Nanobody substitutions against a Roadblock/LC7 domain protein

The site on this Roadblock/LC7 domain protein from Candidatus Lokiarchaeota mixes hydrophobic side chains with glutamates and exposed backbone, spread over a helix, strands and loops. A binder has to cover the nonpolar surface without leaving the polar groups buried and unpaired. All structures and binding effects described here come from computation, not from measurement.

Target sequence: MSSKEELAPKLESIMSEISVCEGLVLAKNNGDVLIGQTLTEMDHNSIAKSVSKMFKTKIDALNKGNLLEMTLGMDEGFLIAVKNNDLMVLGFLGPDGRSSVGLLLRQLKNIMK

Starting nanobody sequence: QVQLQESGGGLVEAGGSLRLSCLGSGLASRFSAVGWFRQAPGKEREFVASIYLKNDRTNYADSVKGRFTISRDNAKNTVYLQMSSLKPEDTAVYYCAGSSFSFDTVWGQGTQVTVSS

Structure prediction before any mutation:
């Protein structure tokens, strides 16, 4: 409750500041969506469940520990995801959003500290 | 209690135009985004267009790009969908919806658009 209430204004601020951001989704690490807003129709629960599974991937041979963040470039845009011990946040950019990937990642890391 | 009310639907010939309105008390203060959706008989509701109210960024479904324009008038608490070059496949009930990170999505009751050949 307090995490959702505390984070909602911060998500609004990120959405407003990064004009090419197509949406943000806040979820528990198991993929249960807490809040989400996307400017196009997206299945927030399905996406969050998929990202949750991706974060569980282990690359033990690297000896670098667990995944904490991801930036995925796709045919029609970008997915940026950041997790902490309790929550993960997902951000979406359209195909013209490459120059905002770093800024969005930084902003999501700041609110997940 | 925020309510959204659509208007402007009706019967129009193929190739014609209509403008839908979505009126909501305090629309820009309560919502950060407004979208239009439509549902034809026997089909799932589909996204049509959206506008992000803080910077007027718009998004369109591919099927309406170039024919429909979403806009807003803050002074009138209204979001519009200008529909041009209408086709029979645009026939549907059109709904507006408002959302933000702080509030659950609010849906209007819908307005019927019927495009005859």
């Amino acid at each position: 409750m307090s995490s959702k209430e505390e984070l909602a204004p911060k998500l609004e601020s990120i959405m407003s500041e990064i004009s090419v951001c197509e949406g943000l989704v806040l979820a528990k690490n198991n993929g249960d969506v807490l809040i989400g807003q996307t400017l196009t129709e997206m299945d927030h629960n399905s996406i969050a469940k998929s990202v949750s599974k991706m974060f569980k991937t282990k690359i033990d041979a690297l000896n670098k520990g667990n995944l904490l963040e991801m930036t995925l470039g796709m045919d029609e845009g970008f997915l940026i995801a950041v997790k902490n011990n309790d929550l993960m946040v997902l951000g979406f950019l359209g195909p013209d959003g490459r120059s905002s990937v770093g800024l969005l990642l930084r902003q999501l890391k700041n609110i997940m500290k | 209690q925020v309510q959204l009310q659509e208007s402007g639907g009706g019967l129009v010939e193929a190739g014609g135009s209509l403008r839908l309105s979505c009126l909501g008390s305090g629309l820009a203060s309560r919502f950060s985004a407004v979208g239009w959706f439509r549902q034809a008989p026997g089909k799932e509701r589909e996204f049509v267009a959206s506008i992000y109210l803080k910077n007027d960024r718009t998004n369109y479904a591919d099927s309406v790009k170039g024919r429909f324009t979403i806009s807003r008038d803050n002074a009138k608490n209204t979001v519009y969908l200008q529909m041009s070059s209408l086709k029979p496949e645009d026939t549907a009930v059109y709904y507006c919806a408002g959302s933000s990170f702080s509030f659950d999505t609010v849906w209007g009751q819908g307005t019927q658009v019927t495009v005859s050949s």

Numbering runs sequentially along each chain and follows no antibody scheme. At the start, the binder's CDR3 places F101 between the target's helix and strands, while S32 in CDR1 hydrogen-bonds to target E12 and Q37. CDR2 lies across the helix end and nearby loops, and framework F47 rests against target T40 and E41. Each design is built from and compared with the incumbent, the best design so far.

The first design makes D104P in CDR3, where the aspartate has no lasting contact with the target. The substitution is predicted to be helpful and is carried forward. Proline makes no lasting contact either, so contacts do not explain the gain. It may stiffen the loop, or it may help by removing a negative charge near an acidic site.

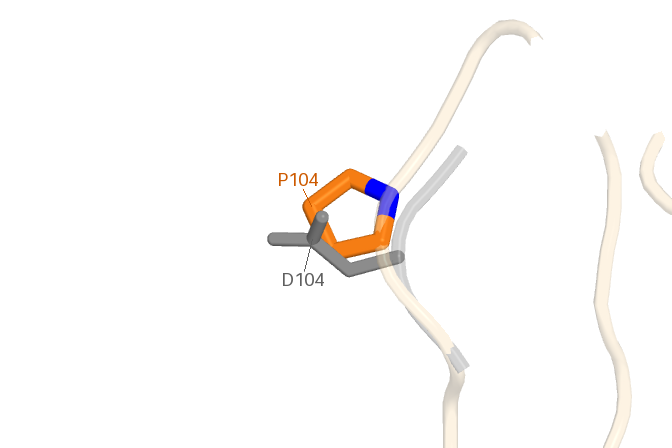
D104P, with no target residue near enough to draw; close-ups show old side chains in gray, new ones in orange and target residues in blue. Throughout, dashed lines are the polar contacts of just the one model drawn; only those that persist from model to model count as bonds in the text.

N59T changes a CDR2 asparagine that lies against target L39 and T40. The modelled interface deteriorates, and N59 stays. Threonine keeps T40 but loses L39, and binder F47 loses target E41. A short side chain that branches near the backbone probably covers this loop less well.

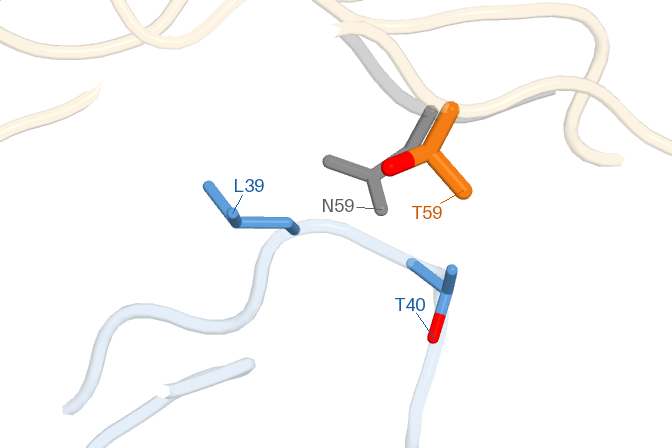
N59T beside target L39 and T40.

Next come K54P and N55H in CDR2. The lysine rests on target S16, and the asparagine grazes S16 and S19. The pair is predicted to stabilize the complex and joins the incumbent. P54 only brushes S16, H55 settles against S19, and binder Y52 loses its hydrogen bond to target E12. Proline may fix the turn while histidine offers a broader face, but their contributions cannot be separated.

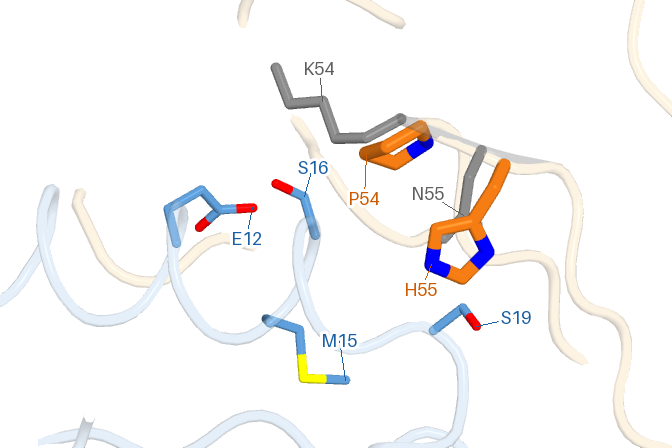
K54P and N55H with target E12, M15, S16 and S19.

N59M in CDR2 is combined with F101Y and F103V in CDR3. N59 now contacts target L39 and T40 and hydrogen-bonds to the L39 backbone. F101 occupies a pocket lined by target A8, L11, E12, M15, L24, I35 and Q37, while F103 has no persistent contact. The modelled interface improves, and all three are kept.

Y101 retains the ring's packing and adds hydrogen bonds to the backbone of target L24 and Q37. M59 gives up the hydrogen bond but spans target E22, L39 and T40, and V103 stays clear. Elsewhere in the binder, Y52 regains its bond to target E12, H55 bonds to the M15 backbone, and R57 loses a bond to the C21 backbone. A hydroxyl that finds backbone partners in the pocket is a plausible source of the gain, though it is not tested alone.

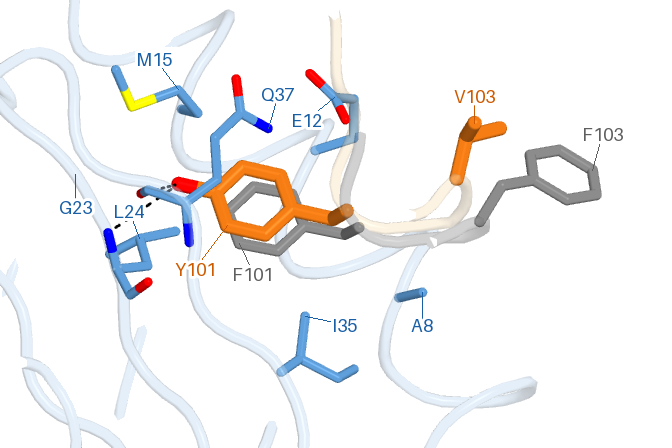
F101Y and F103V, with target residues including E12, M15, L24, I35 and Q37.

A33R replaces a CDR1 alanine that skims target Q37 and L39, and D56G replaces a CDR2 aspartate with no stable contact. Together they are predicted to be harmless but of no clear benefit, so neither is adopted. R33 lies along target Q37, T38 and L39, bonding to the backbone of the last two, and the binder's S100 backbone bonds to Q37. G56 makes no stable contact. Binder Y52 loses target L39 and M59 loses E22, so the gains and losses may cancel.

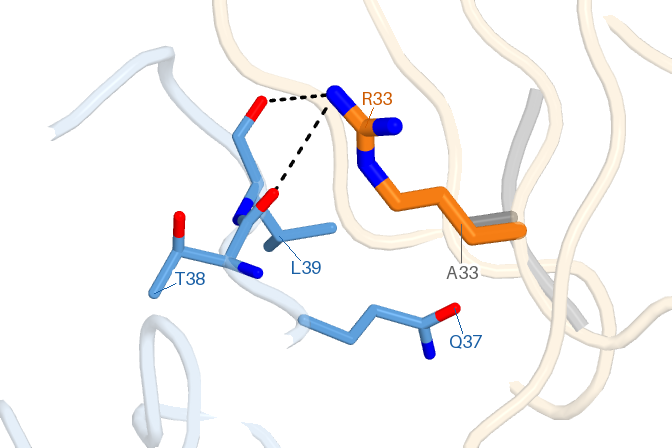
A33R with target Q37, T38 and L39.

The next design carries Y52H in CDR2 with S99T and S102R in CDR3. Y52 hydrogen-bonds to target E12 and covers M15, S16 and L39. S99 lightly touches target Q37, and S102 lightly touches A8 and P9. This set is predicted to destabilize the complex strongly and is dropped. T99 bonds to Q37 and R102 meets P9, but H52 keeps only M15 and L39. The binder's H55 and R57 also shift, breaking the R57 salt bridge with target E22. The smaller ring may unsettle CDR2, although the other substitutions could contribute.

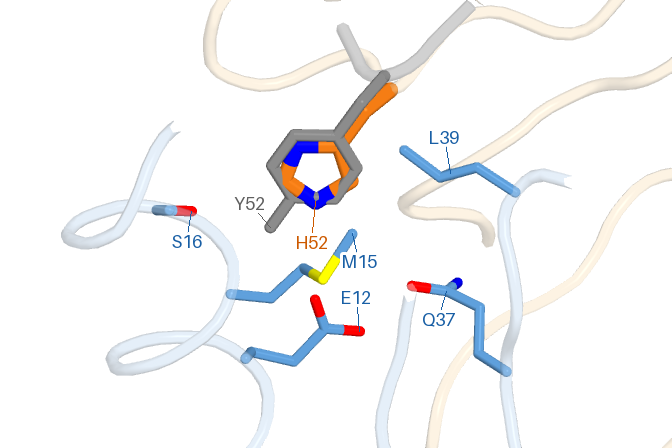
Y52H with target E12, M15, S16, Q37 and L39.

A33L is tried alone, at the alanine that skims target Q37 and L39. The modelled interface improves, and L33 enters the incumbent. Leucine sits against Q37, and the binder's S100 backbone gains a hydrogen bond to that glutamine, while M59 loses target E22. Arginine brought the same S100 bond, so a larger side chain may help to position Q37. Leucine would do so without placing a charge in the interface.

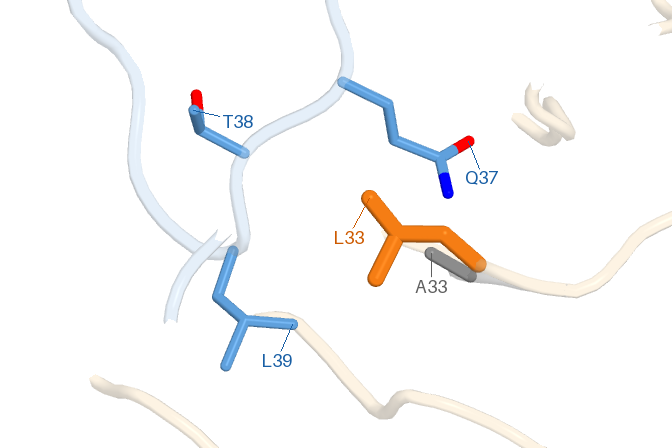
A33L with target Q37, T38 and L39.

L33A and Y101S alter the leucine on target Q37 and the tyrosine in the pocket. The prediction is that they are very harmful, and the incumbent stands. A33 again only skims Q37 and L39. S101 contacts target A8 and E12 and hydrogen-bonds to E12 and Q37, but leaves L11, M15, L24 and I35 uncovered. Binder F47 and R57 also lose target L39. The vacated pocket is probably the larger cost, with the return to alanine adding to it.

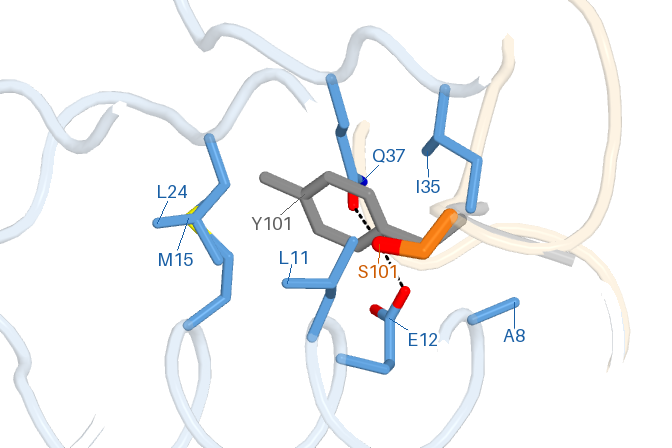
Y101S with target A8, L11, E12, M15, L24, I35 and Q37.

Y52E is joined by S100D and S102T. Y52 bonds to both the side chain and backbone of target E12 while covering M15, S16 and L39. The S100 backbone bonds to target Q37, and S102 grazes A8 and P9. A large destabilization is predicted, and none is retained. The variant cannot be placed reliably, so its contacts are unknown. Adding carboxylates near target E12 could cause repulsion, on top of the loss of the aromatic ring.

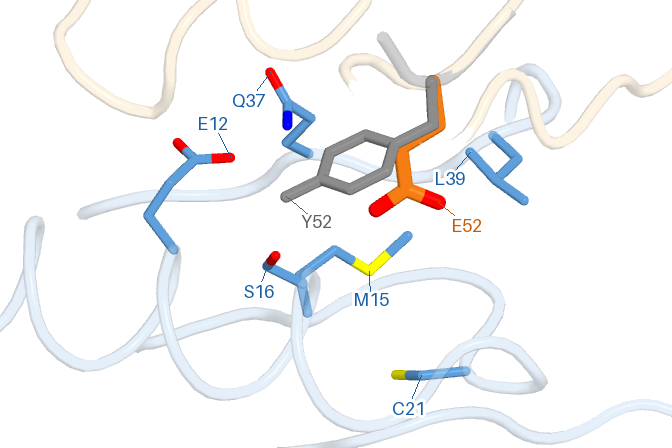
Y52E superimposed on the incumbent's pose, with target residues including E12, M15, S16 and L39.

H55N and Y101F restore two starting residues. H55 bonds to the backbone of target M15 and rests on S16 and S19, while Y101 bonds to the L24 and Q37 backbone. The modelled interface deteriorates, so histidine and tyrosine remain. N55 makes only a bond to the S16 backbone, and F101 fills the same pocket without the hydroxyl's bonds. Binder R57 and S100 lose bonds to target V20 and Q37, respectively. This fits a role for the hydroxyl, the histidine ring or both.

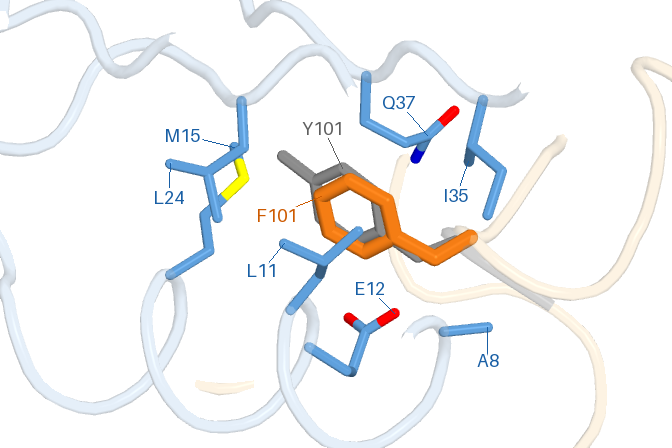
Y101F with target A8, L11, E12, M15, L24, I35 and Q37.

Y101E alone puts an acid in place of the ring that lies among target L11, M15, L24 and I35. It is predicted to be severely harmful and is discarded. No dependable binding arrangement emerges. A carboxylate would be costly to bury among these hydrophobic residues, particularly beside target E12.

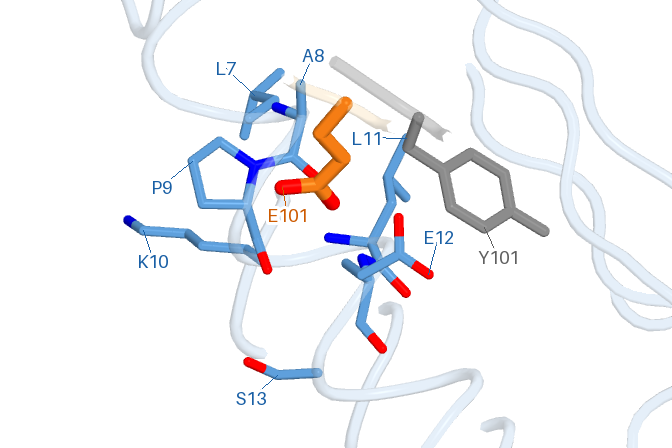
Y101E superimposed on the incumbent's pose, beside target residues L7 through S13.

Y101S now appears by itself, replacing the same pocket tyrosine while binder L33 stays. The modelled interface deteriorates sharply, and Y101 is retained. Serine hydrogen-bonds to target E12 and Q37 but does not reach L11, M15, L24 or I35, and binder S99 and S100 lose their bonds to Q37. This substitution is enough for a large predicted loss, suggesting that a hydroxyl is of little use without the ring that carries it into the pocket.

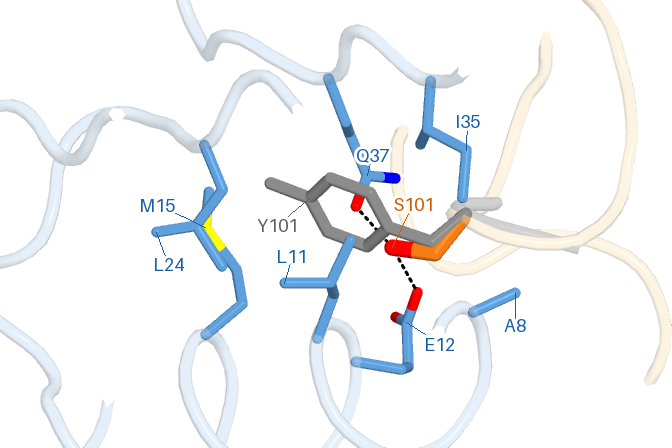
Y101S with target residues including A8, E12, L24 and Q37.

M59I and Y101G change the methionine over target L39 and T40 and the tyrosine between helix and strands. The complex is predicted to be greatly destabilized, and both are set aside. The binder's position becomes uncertain. Glycine would empty the pocket and loosen CDR3, which could account for the result and leaves the effect of isoleucine unknown.

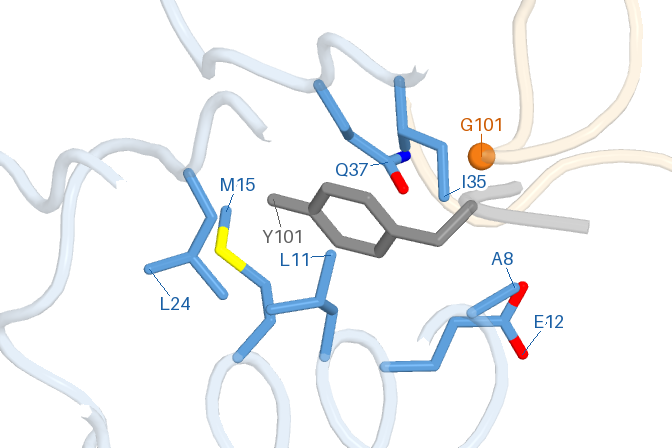
Y101G with target A8, L11, E12, M15, L24, I35 and Q37.

S50I and R57K in CDR2 accompany Y101S in the pocket. S50 hydrogen-bonds to the backbone of target L39. R57 bonds to the backbone of target S19 and V20, lies against V20 and L39, and forms a salt bridge with E22. The combination is predicted to be very harmful and is not kept. There is no trustworthy model of its interface. Isoleucine lacks the hydroxyl and lysine has fewer hydrogen-bond donors, but Y101S is already so costly that neither can be judged.

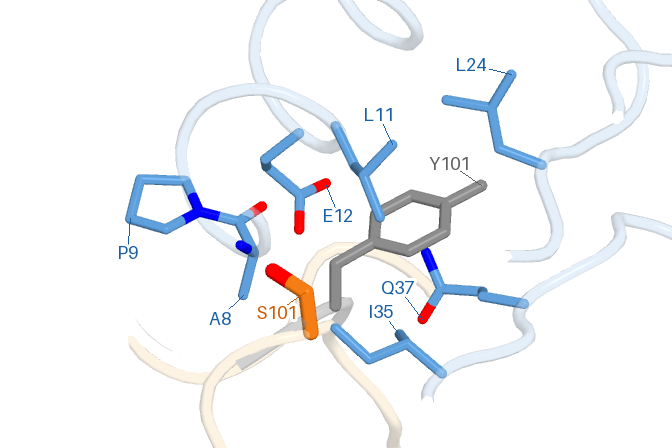
Y101S superimposed on the incumbent's pose, with target residues including A8, L11, E12, L24 and Q37.

P54S replaces the CDR2 proline that just brushes target S16. The modelled interface deteriorates markedly, and proline stays. Serine gains a hydrogen bond to S16, yet binder Y52 loses its contact with S16 and its bond to the target E12 backbone. Proline's value probably lies in shaping the loop so that its neighbours sit well.

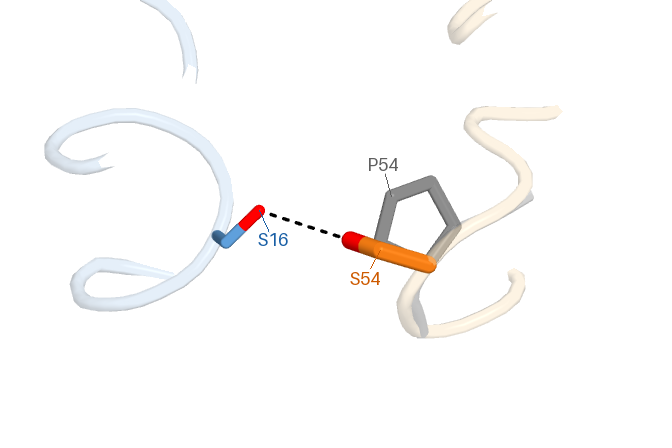
P54S beside target S16.

Y52L, R57M and S102Y replace the tyrosine bonded to target E12, the arginine paired with target E22, and the serine near target A8 and P9. They are predicted to destabilize the complex substantially, and the incumbent is unchanged. L52 contacts target M15, E22 and L39, and M57 contacts V20, E22 and L39, but the hydrogen bonds and salt bridge of the old residues are gone. Y102 covers A8, P9 and E12 and bonds to E12, while binder F47 loses target L39 and T40. Nonpolar side chains next to E22 probably leave its charge poorly satisfied, though no substitution is isolated.

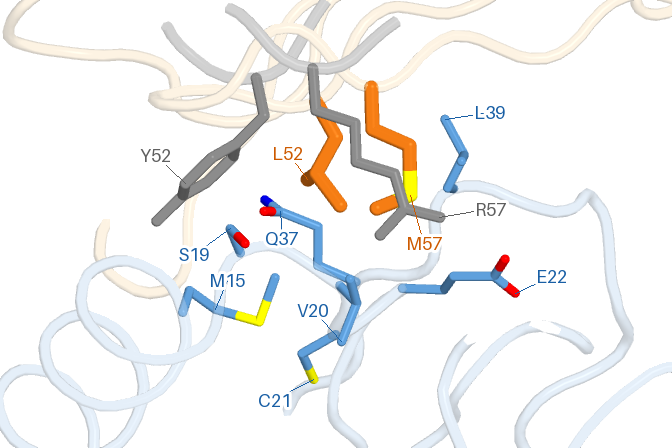
Y52L and R57M with target residues including M15, S19, V20, E22 and L39.

P54V and S100Y alter the proline beside target S16 and the serine whose backbone bonds to target Q37. The predicted harm is large, and neither goes forward. The modelled binder has no well-defined placement. Valine gives up proline's ring constraint, and tyrosine may crowd the space near Q37; either could be responsible.

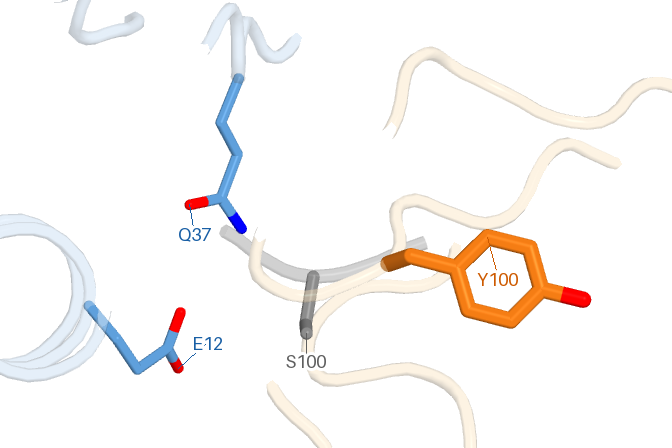
S100Y with target E12 and Q37.

Y52S, S100R and Y101L change the tyrosine over the target helix, the serine at target Q37 and the pocket tyrosine. The modelled interface deteriorates severely, and the incumbent holds. The contacts cannot be assigned with confidence. Losing both aromatic rings and their hydrogen bonds is a likely cause, and the bulk of arginine may add to it.

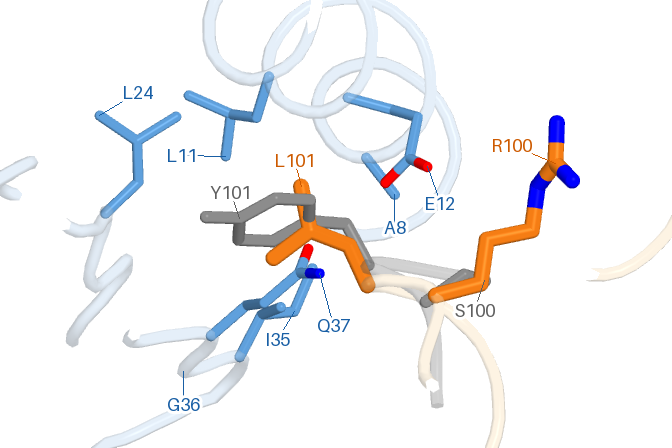
Y101L and S100R with target residues including L11, E12, L24, I35 and Q37.

The best design overall is the one completed by A33L, which also carries K54P, N55H, N59M, F101Y, F103V and D104P. It is predicted to bind far better than the starting nanobody, and its interface is modelled with confidence.

Final sequence: QVQLQESGGGLVEAGGSLRLSCLGSGLASRFSLVGWFRQAPGKEREFVASIYLPHDRTMYADSVKGRFTISRDNAKNTVYLQMSSLKPEDTAVYYCAGSSYSVPTVWGQGTQVTVSS

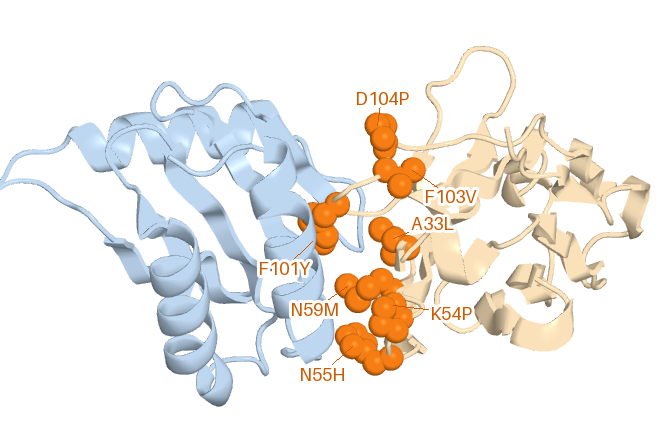
The whole final complex, with the target in pale blue, the binder in pale orange and side chains that differ from the start as orange spheres.

The predictions favor an aromatic ring at binder position 101, filling the pocket formed by target L11, M15, L24 and I35, preferably tyrosine with its hydroxyl reaching the strand backbone. In CDR2 they favor Y52 covering the helix and bonding to target E12, and R57 pairing with target E22 and the nearby loop backbone, although both were only changed alongside other residues. Proline is favored at binder position 54, apparently for loop shape, and at 104, away from the target. Leucine at 33 suits target Q37, which also accepts or donates hydrogen bonds with binder S32, S99 and S100. With less direct support, H55 suits the helix end, while M59, F47 and S50 engage the target loop around L39.

The predictions argue against small or acidic residues at 101, against serine at 54, and against threonine at 59. They also suggest caution in exchanging the polar groups of Y52 and R57 for purely hydrophobic ones. A new hydrogen bond does not appear to compensate for emptying the pocket or disturbing the loop that holds other contacts in place.